A phenylalanine on a short stretch of helix, right beside a glutamate, is the landmark of this site on a bacterial 4Fe-4S ferredoxin-type domain-containing protein. The binder is an antibody Fv. Nothing here is measured: all structures and outcomes are computed predictions.

Target: MVMKKFPKITINEQWCKSCEICVEFCPKKVFDMGRFYPVVARPEDCIDCKLCEKLCPDFAITVTSPKET

Starting Fv: VH: QVQLVQSGAEVKKPGSSVKVSCKASGGNFRRRNIHWVRQAPGQGLEWMGIIVPMVGFAYYNQRFKGRVTITADESTSTAYMELSSLRSEDTAVYYCARLIRLSRYLRNGFVWGQGTLVTVSS VL: DIVMTQTPLSLSVTPGQPASISCRSSQSLLLSDGISLLHWYLQKPGQSPQLLIYEGSNRYSGVPDRFSGSGSGTDFTLKISRVEAEDVGVYYCMQAWQAEYTFGQGTKLEIK

A model of the two together, with the target as the first chain:
Amino acid sequence: MVMKKFPKITINEQWCKSCEICVEFCPKKVFDMGRFYPVVARPEDCIDCKLCEKLCPDFAITVTSPKET
Amino acid sequence: QVQLVQSGAEVKKPGSSVKVSCKASGGNFRRRNIHWVRQAPGQGLEWMGIIVPMVGFAYYNQRFKGRVTITADESTSTAYMELSSLRSEDTAVYYCARLIRLSRYLRNGFVWGQGTLVTVSS
Amino acid sequence: DIVMTQTPLSLSVTPGQPASISCRSSQSLLLSDGISLLHWYLQKPGQSPQLLIYEGSNRYSGVPDRFSGSGSGTDFTLKISRVEAEDVGVYYCMQAWQAEYTFGQGTKLEIK
Repeated sequence: MVMKKFPKITINEQWCKSCEICVEFCPKKVFDMGRFYPVVARPEDCIDCKLCEKLCPDFAITVTSPKET
Repeated sequence: QVQLVQSGAEVKKPGSSVKVSCKASGGNFRRRNIHWVRQAPGQGLEWMGIIVPMVGFAYYNQRFKGRVTITADESTSTAYMELSSLRSEDTAVYYCARLIRLSRYLRNGFVWGQGTLVTVSS
Repeated sequence: DIVMTQTPLSLSVTPGQPASISCRSSQSLLLSDGISLLHWYLQKPGQSPQLLIYEGSNRYSGVPDRFSGSGSGTDFTLKISRVEAEDVGVYYCMQAWQAEYTFGQGTKLEIK
């Protein structure tokens, strides 16, 4: 079975100030807002657009493109 | 319980500007984003934009061609919407609104202020 | 923009009879985990809009059980099992997929 590859998304909770920009603006709704920090709820829907990285004012989100496999 | 109280009705001439205020009480102002929506008489609802008070980020509906500016003042827990170069078709009730948490992970329902009537006439 | 289309635009109902309002979006509002980001509001005469149904089918706190929502993806329906006089107003669907949020044109409900 071939699994769909998708980017790895990490959130630095120490840096995140909970502005919710990533939740509001992700075109694929990859993020939900947990109690205090965003949650990567639907990573398989990520299109590697890096908008969340670019918009995050706290530099708390890293999107790593999938490796070739 | 979040309450949004808006400034009073205004009558304006074409070409001028209006600035509507929205005071939020009951909650953490920085952690709740404020949206603006308008409704012309007898018409439907039109989303105008959002302010993210935590960082001062604002995003606008492109239909307003840069005529709208949305800001927030944390010290008074107040958001502002300013619409410039007013036209008669800008006559509307202007609402502020906040998304509230309705599901485990998402804020996705609006709670609305009482509305502010802005009348643009010569 | 996600275009939201409501039908009918007006509805005249005898008290105690059912009512049904449809909302169609120009793209799917269905999340991969099964939640549809579609909400229904009622604007009673002279009032701000108030939330009735969220995420397609969930009644907001204090909303009577005669209101129900159904549908998924692009096609949604609001039903009132027995219309009462207090239900008069304009009903709007709204997509909450992302900003710029958009609303249907509204459906005016009247009692005949």

Numbering is sequential along each chain, without an antibody scheme. Binder residues carry VH or VL; residues without a prefix are the target's. The landmark pair is F25 and E24. Initially, CDR-H2 covers C19, I21 and F25, CDR-H3 meets E20, D32 and M33, and VL reaches E24, K29 and R42. Each variant is compared with the reference, the best design up to that point.

## Variant 1: VH 55, VL 31

Replacing V to T at position 55 of VH and L to V at position 31 of VL gives a predicted loss. VH V55 rests against P57, and VL L31 against K29 and R42. The variant cannot be placed reliably, so added polarity and shorter reach are only possible explanations.

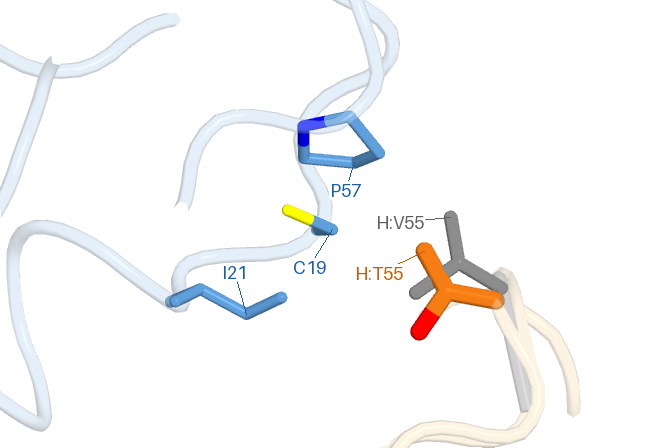
V to T at VH position 55, overlaid on the reference pose near C19, I21 and P57, with the old side chain gray, the new orange and target residues blue. Dashes in these pictures mark polar contacts in a single prediction; the discussion ignores those that don't recur across predictions.

## Variant 2: VL 33

With D to E at position 33 of VL, predicted affinity is essentially unchanged. Either acid in this CDR-L1 slot forms a salt bridge with R42 while sitting near the like-charged D32. New hydrogen bonds from VH N33 and VH H35 to E24 bring no net benefit.

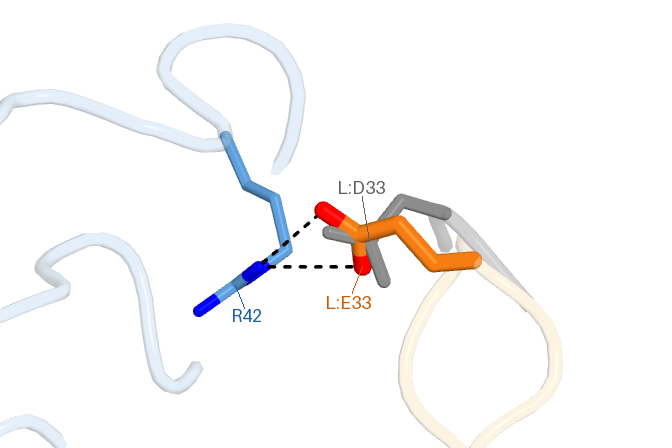
D to E at VL position 33, beside R42.

## Variant 3: VH 105

Y to G at position 105 of VH is neutral in the calculation. The ring's contact with D32 disappears, but this CDR-H3 residue still hydrogen-bonds to M33 backbone to backbone, which requires no side chain.

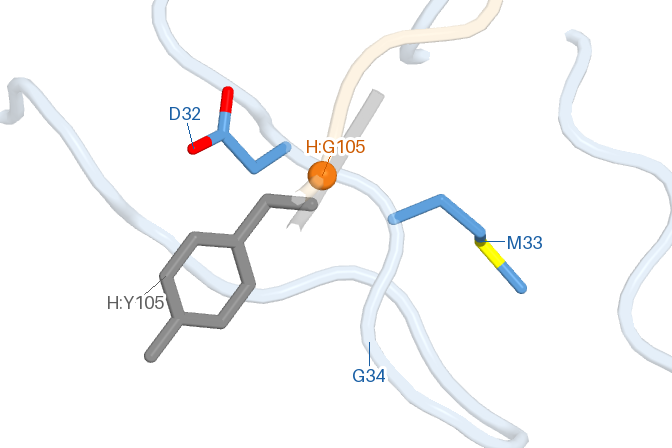
Y to G at VH position 105, with D32, M33 and G34.

## Variant 4: VH 54

The prediction hardly moves with M to E at position 54 of VH. Methionine lies against K17 and C19, whereas glutamate only grazes that loop and forms no salt bridge with K17. This part of CDR-H2 appears tolerant.

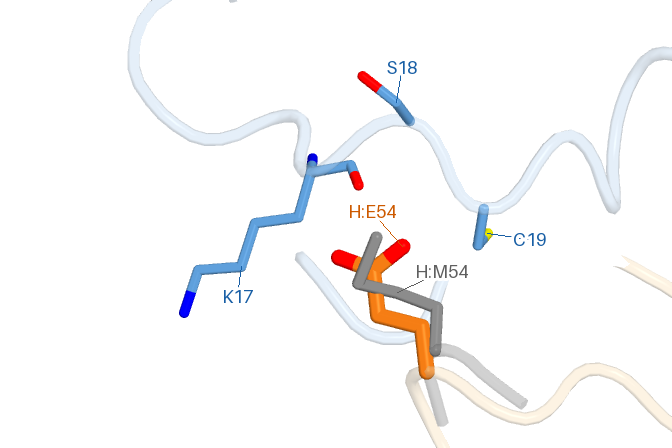
M to E at VH position 54, near K17, S18 and C19.

## Variant 5: VH 101, VL 37

Combining R to N at position 101 of VH with L to M at position 37 of VL leaves predicted affinity level. The arginine skims M33 through R35, and the leucine touches K29. Neither replacement holds a lasting contact, suggesting that the originals contribute little here.

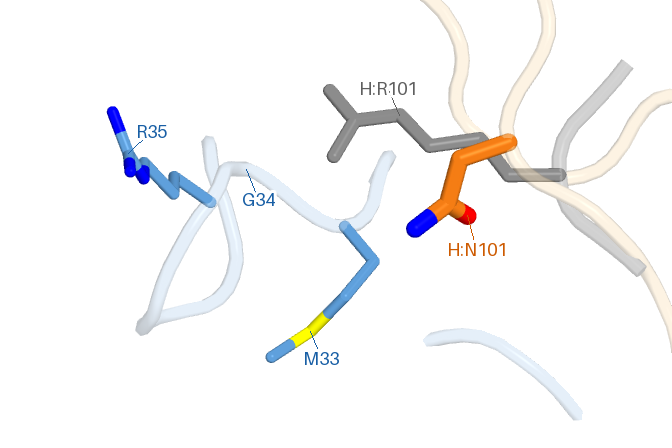
R to N at VH position 101, with M33, G34 and R35.

## Variant 6: VL 96

A to W at position 96 of VL yields neither a predicted gain nor a loss. This CDR-L3 alanine brushes K29, and the much larger tryptophan still only brushes E24 and K29. The bulk adds no firm packing.

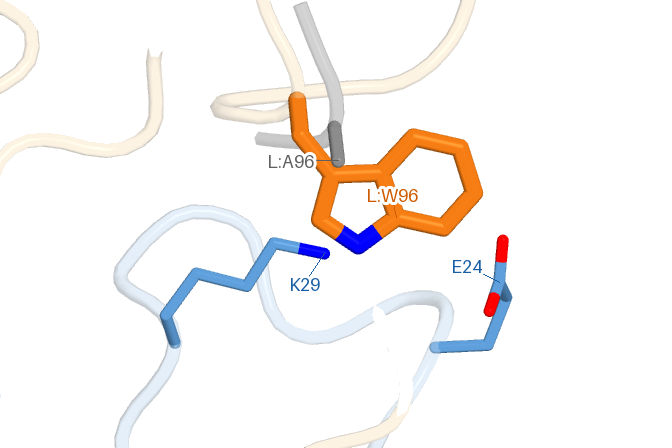
A to W at VL position 96, near E24 and K29.

## Variant 7: VL 99

A to V at position 99 of VL is favored by the calculation. Alanine scarcely reaches E24 and F25 from CDR-L3, while valine settles against both, plausibly filling a gap beside the helix with its extra methyl groups. Meanwhile VH R107 moves from E20 to D32 and the F31 backbone. This variant becomes the reference.

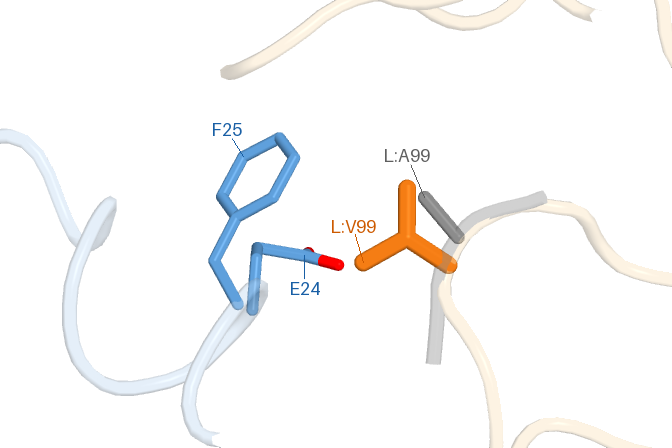
A to V at VL position 99, with E24 and F25.

## Variant 8: VL 97

Predicted affinity holds steady after W to I at position 97 of VL. Packing against K29 goes, but the binder's backbone hydrogen bond to K29 survives. New contacts elsewhere, including VH I50 against F25, may compensate.

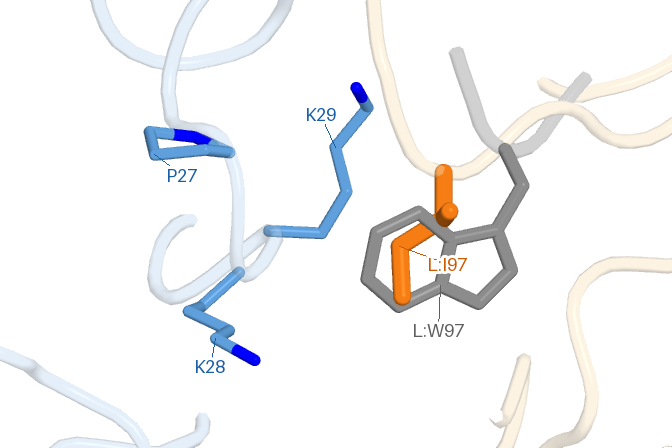
W to I at VL position 97, with P27, K28 and K29.

## Variant 9: VH 50

For I to W at position 50 of VH, predicted affinity is lower. Isoleucine sits at the fringe of E24 and F25. Tryptophan contacts the target's L51 instead, while VH V52 loses I21 and VL V99 loses E24. The large ring probably disturbs the fit around the helix.

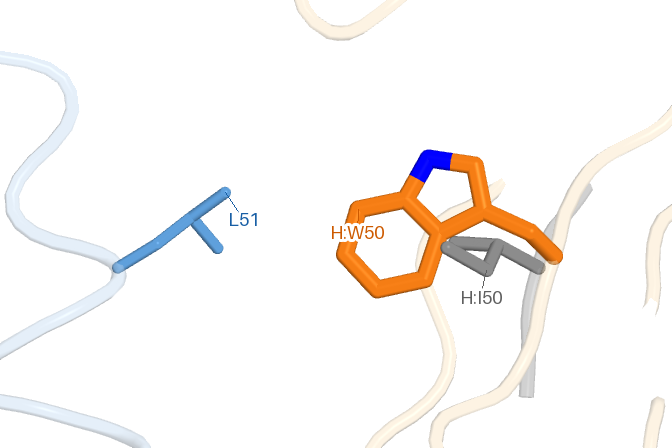
I to W at VH position 50, near target L51, with the old binder overlaid on the new pose.

## Variant 10: VL 101

The calculation is indifferent to Y to F at position 101 of VL. Removing the hydroxyl removes a hydrogen bond to E24, but VH N33 picks one up, perhaps keeping the carboxylate satisfied.

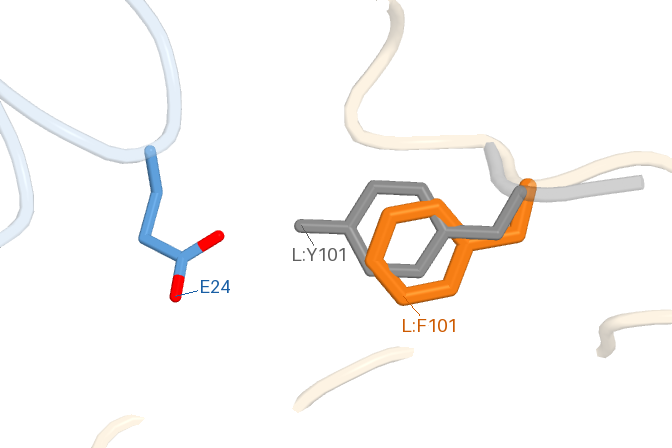
Y to F at VL position 101, beside E24.

## Variant 11: VH 105

Y to H at position 105 of VH makes little predicted difference. In the current reference, tyrosine only skims D32 and M33. Histidine lies against D32 and makes the backbone bond to M33. Together with the glycine result, this suggests that side-chain identity matters little here.

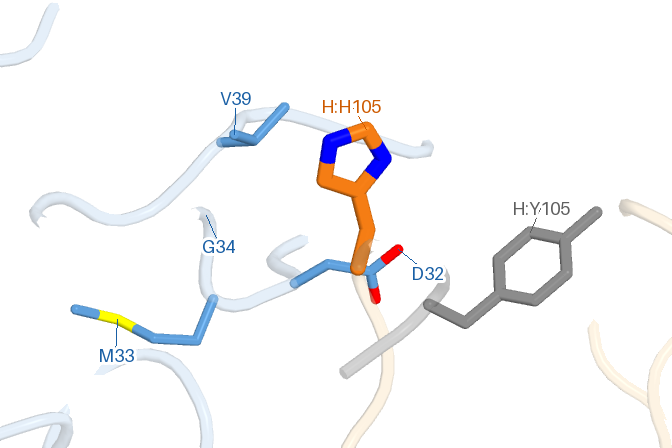
Y to H at VH position 105, with D32, M33, G34 and V39.

## Variant 12: VH 107, VL 32

R to Y at position 107 of VH, together with S to G at position 32 of VL, produces a large predicted loss. The arginine touches V23, bonds to the F31 backbone and pairs with D32; the serine hydrogen-bonds to E44 and D45. Removing both a charge and a hydroxyl may leave these acids short of partners, but the variant has no trustworthy pose, and neither replacement can be blamed alone.

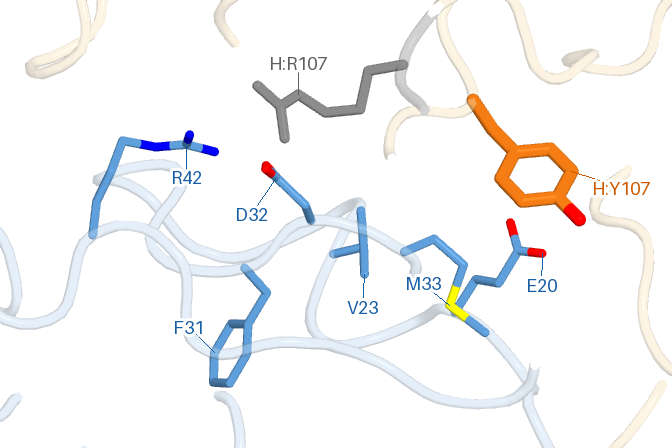
R to Y at VH position 107, amid E20, V23, F31, D32, M33 and R42.

## Variant 13: VH 107, VL 33

The pairing of R to K at position 107 of VH with D to L at position 33 of VL is disfavored by the calculation. Lysine bridges to E20 in place of D32. Leucine gives up the salt bridge to R42, while VL L31 loses R42 and VL Y101 loses E24. Since glutamate is tolerated at VL 33, the missing negative charge is a reasonable suspect, though it is not isolated.

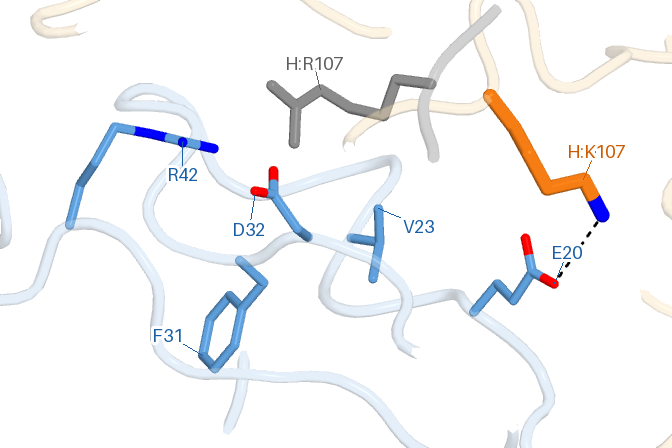
R to K at VH position 107, amid E20, V23, F31, D32 and R42.

## Variant 14: VL 101

Y to R at position 101 of VL brings a predicted gain. The hydrogen bond to E24 becomes a salt bridge. As tyrosine and phenylalanine fare alike, positive charge is the likely advantage, although CDR-H3 contacts also shift. The arginine joins VL V99 in the reference.

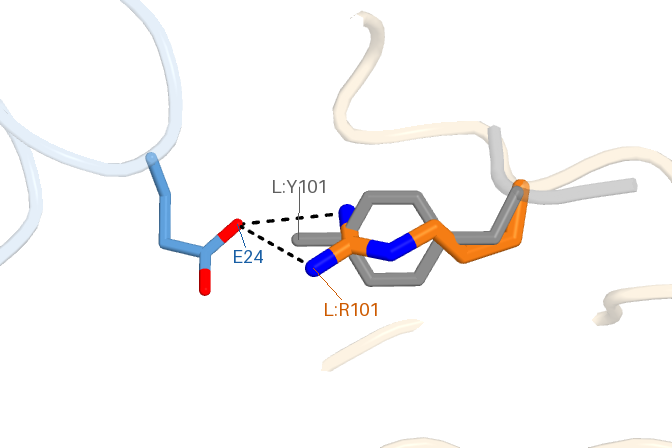
Y to R at VL position 101, beside E24.

## Variant 15: VH 32, VH 106

With R to H at position 32 and L to R at position 106, both in VH, predicted affinity is higher. Neither residue at VH 32, in CDR-H1, keeps a target contact. At VH 106, arginine retains leucine's packing against D32 and adds a salt bridge, despite nearby R42. VH R101 also gains bonds to the M33 and G34 backbone. The new charge pair is a plausible cause, but is not tested alone. Both replacements carry forward.

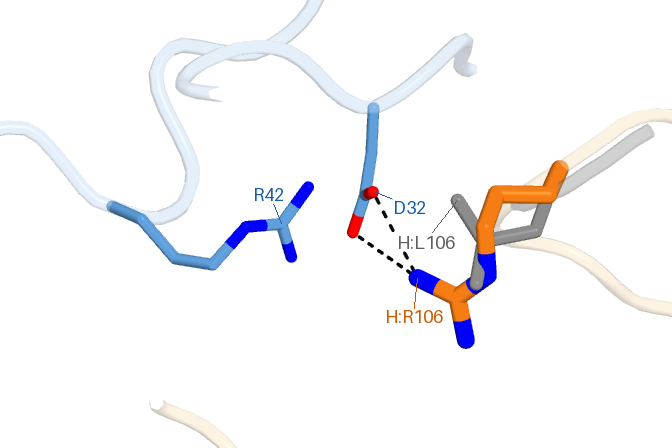
L to R at VH position 106, with D32 and R42.

## Variant 16: VH 31, VH 106

In VH, R to N at position 31 plus R to G at position 106 lowers predicted affinity. VH R31 loosely borders S18, E20, R35 and F36, and asparagine borders only E20. Glycine abandons D32 entirely. This fits a useful salt bridge at VH 106, though both replacements remove positive charge near acids.

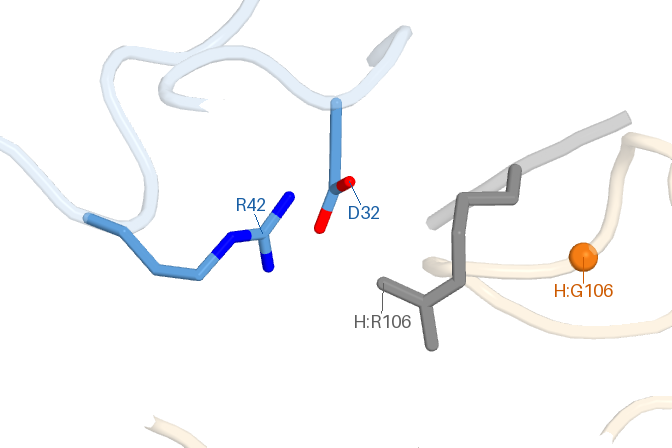
R to G at VH position 106, with D32 and R42.

## Variant 17: VL 99

V to L at position 99 of VL comes out as a predicted loss. Both residues contact F25, but with leucine, VH V52 loses C19, VH F57 loses I21, and VL W97 loses its bond to the P27 backbone. Alanine seems too short here, and leucine long enough to unsettle neighboring loops. Valine stays.

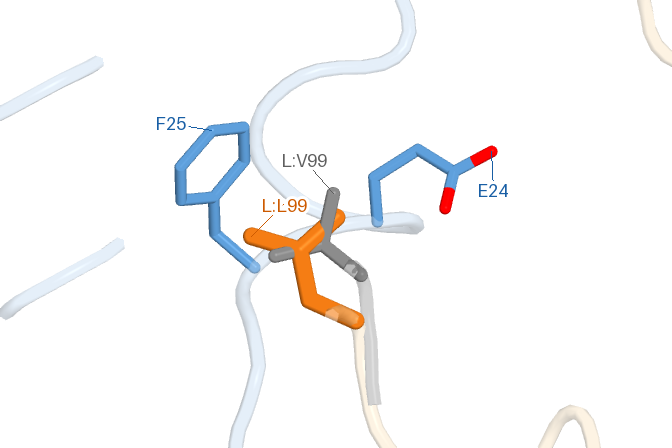
V to L at VL position 99, with E24 and F25.

## What the predictions favor

The best design is variant 15, which carries VH H32, VH R106, VL V99 and VL R101. Its predicted affinity is far higher than the start's, with moderate confidence in the modelled interface.

Final Fv: VH: QVQLVQSGAEVKKPGSSVKVSCKASGGNFRRHNIHWVRQAPGQGLEWMGIIVPMVGFAYYNQRFKGRVTITADESTSTAYMELSSLRSEDTAVYYCARLIRLSRYRRNGFVWGQGTLVTVSS VL: DIVMTQTPLSLSVTPGQPASISCRSSQSLLLSDGISLLHWYLQKPGQSPQLLIYEGSNRYSGVPDRFSGSGSGTDFTLKISRVEAEDVGVYYCMQAWQVERTFGQGTKLEIK

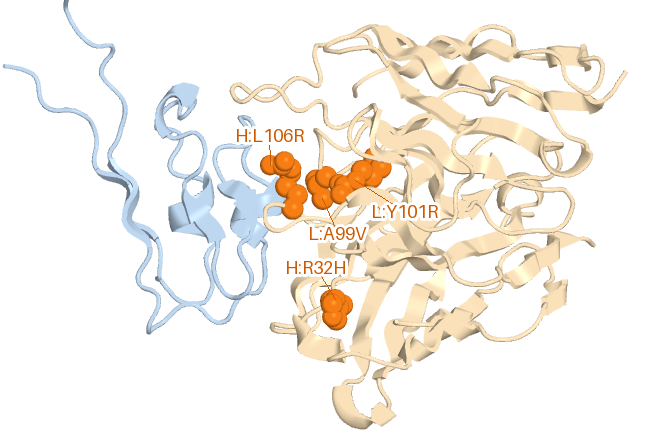
The final complex, with the target pale blue, the binder pale orange and side chains that differ from the start as orange spheres.

The predictions favor a snug hydrophobic cover over C19, I21 and F25, supplied by VH V52, VH F57, VH Y59 and a valine-sized residue at VL 99. Around it they favor complementary charges: arginine at VL 101 for E24 and, on the less direct evidence of paired replacements, arginines at VH 106 and VH 107 for D32 and E20, plus an acid at VL 33 for R42. Backbone hydrogen bonds at VH 105 and VL 97 leave more freedom in the side chain.

The calculations argue against oversized residues beside the helix, such as tryptophan at VH 50 or leucine at VL 99, and against stripping the charged partners. VH V55, VL L31 and VL S32 are also prudent to keep, although their individual contributions remain unresolved.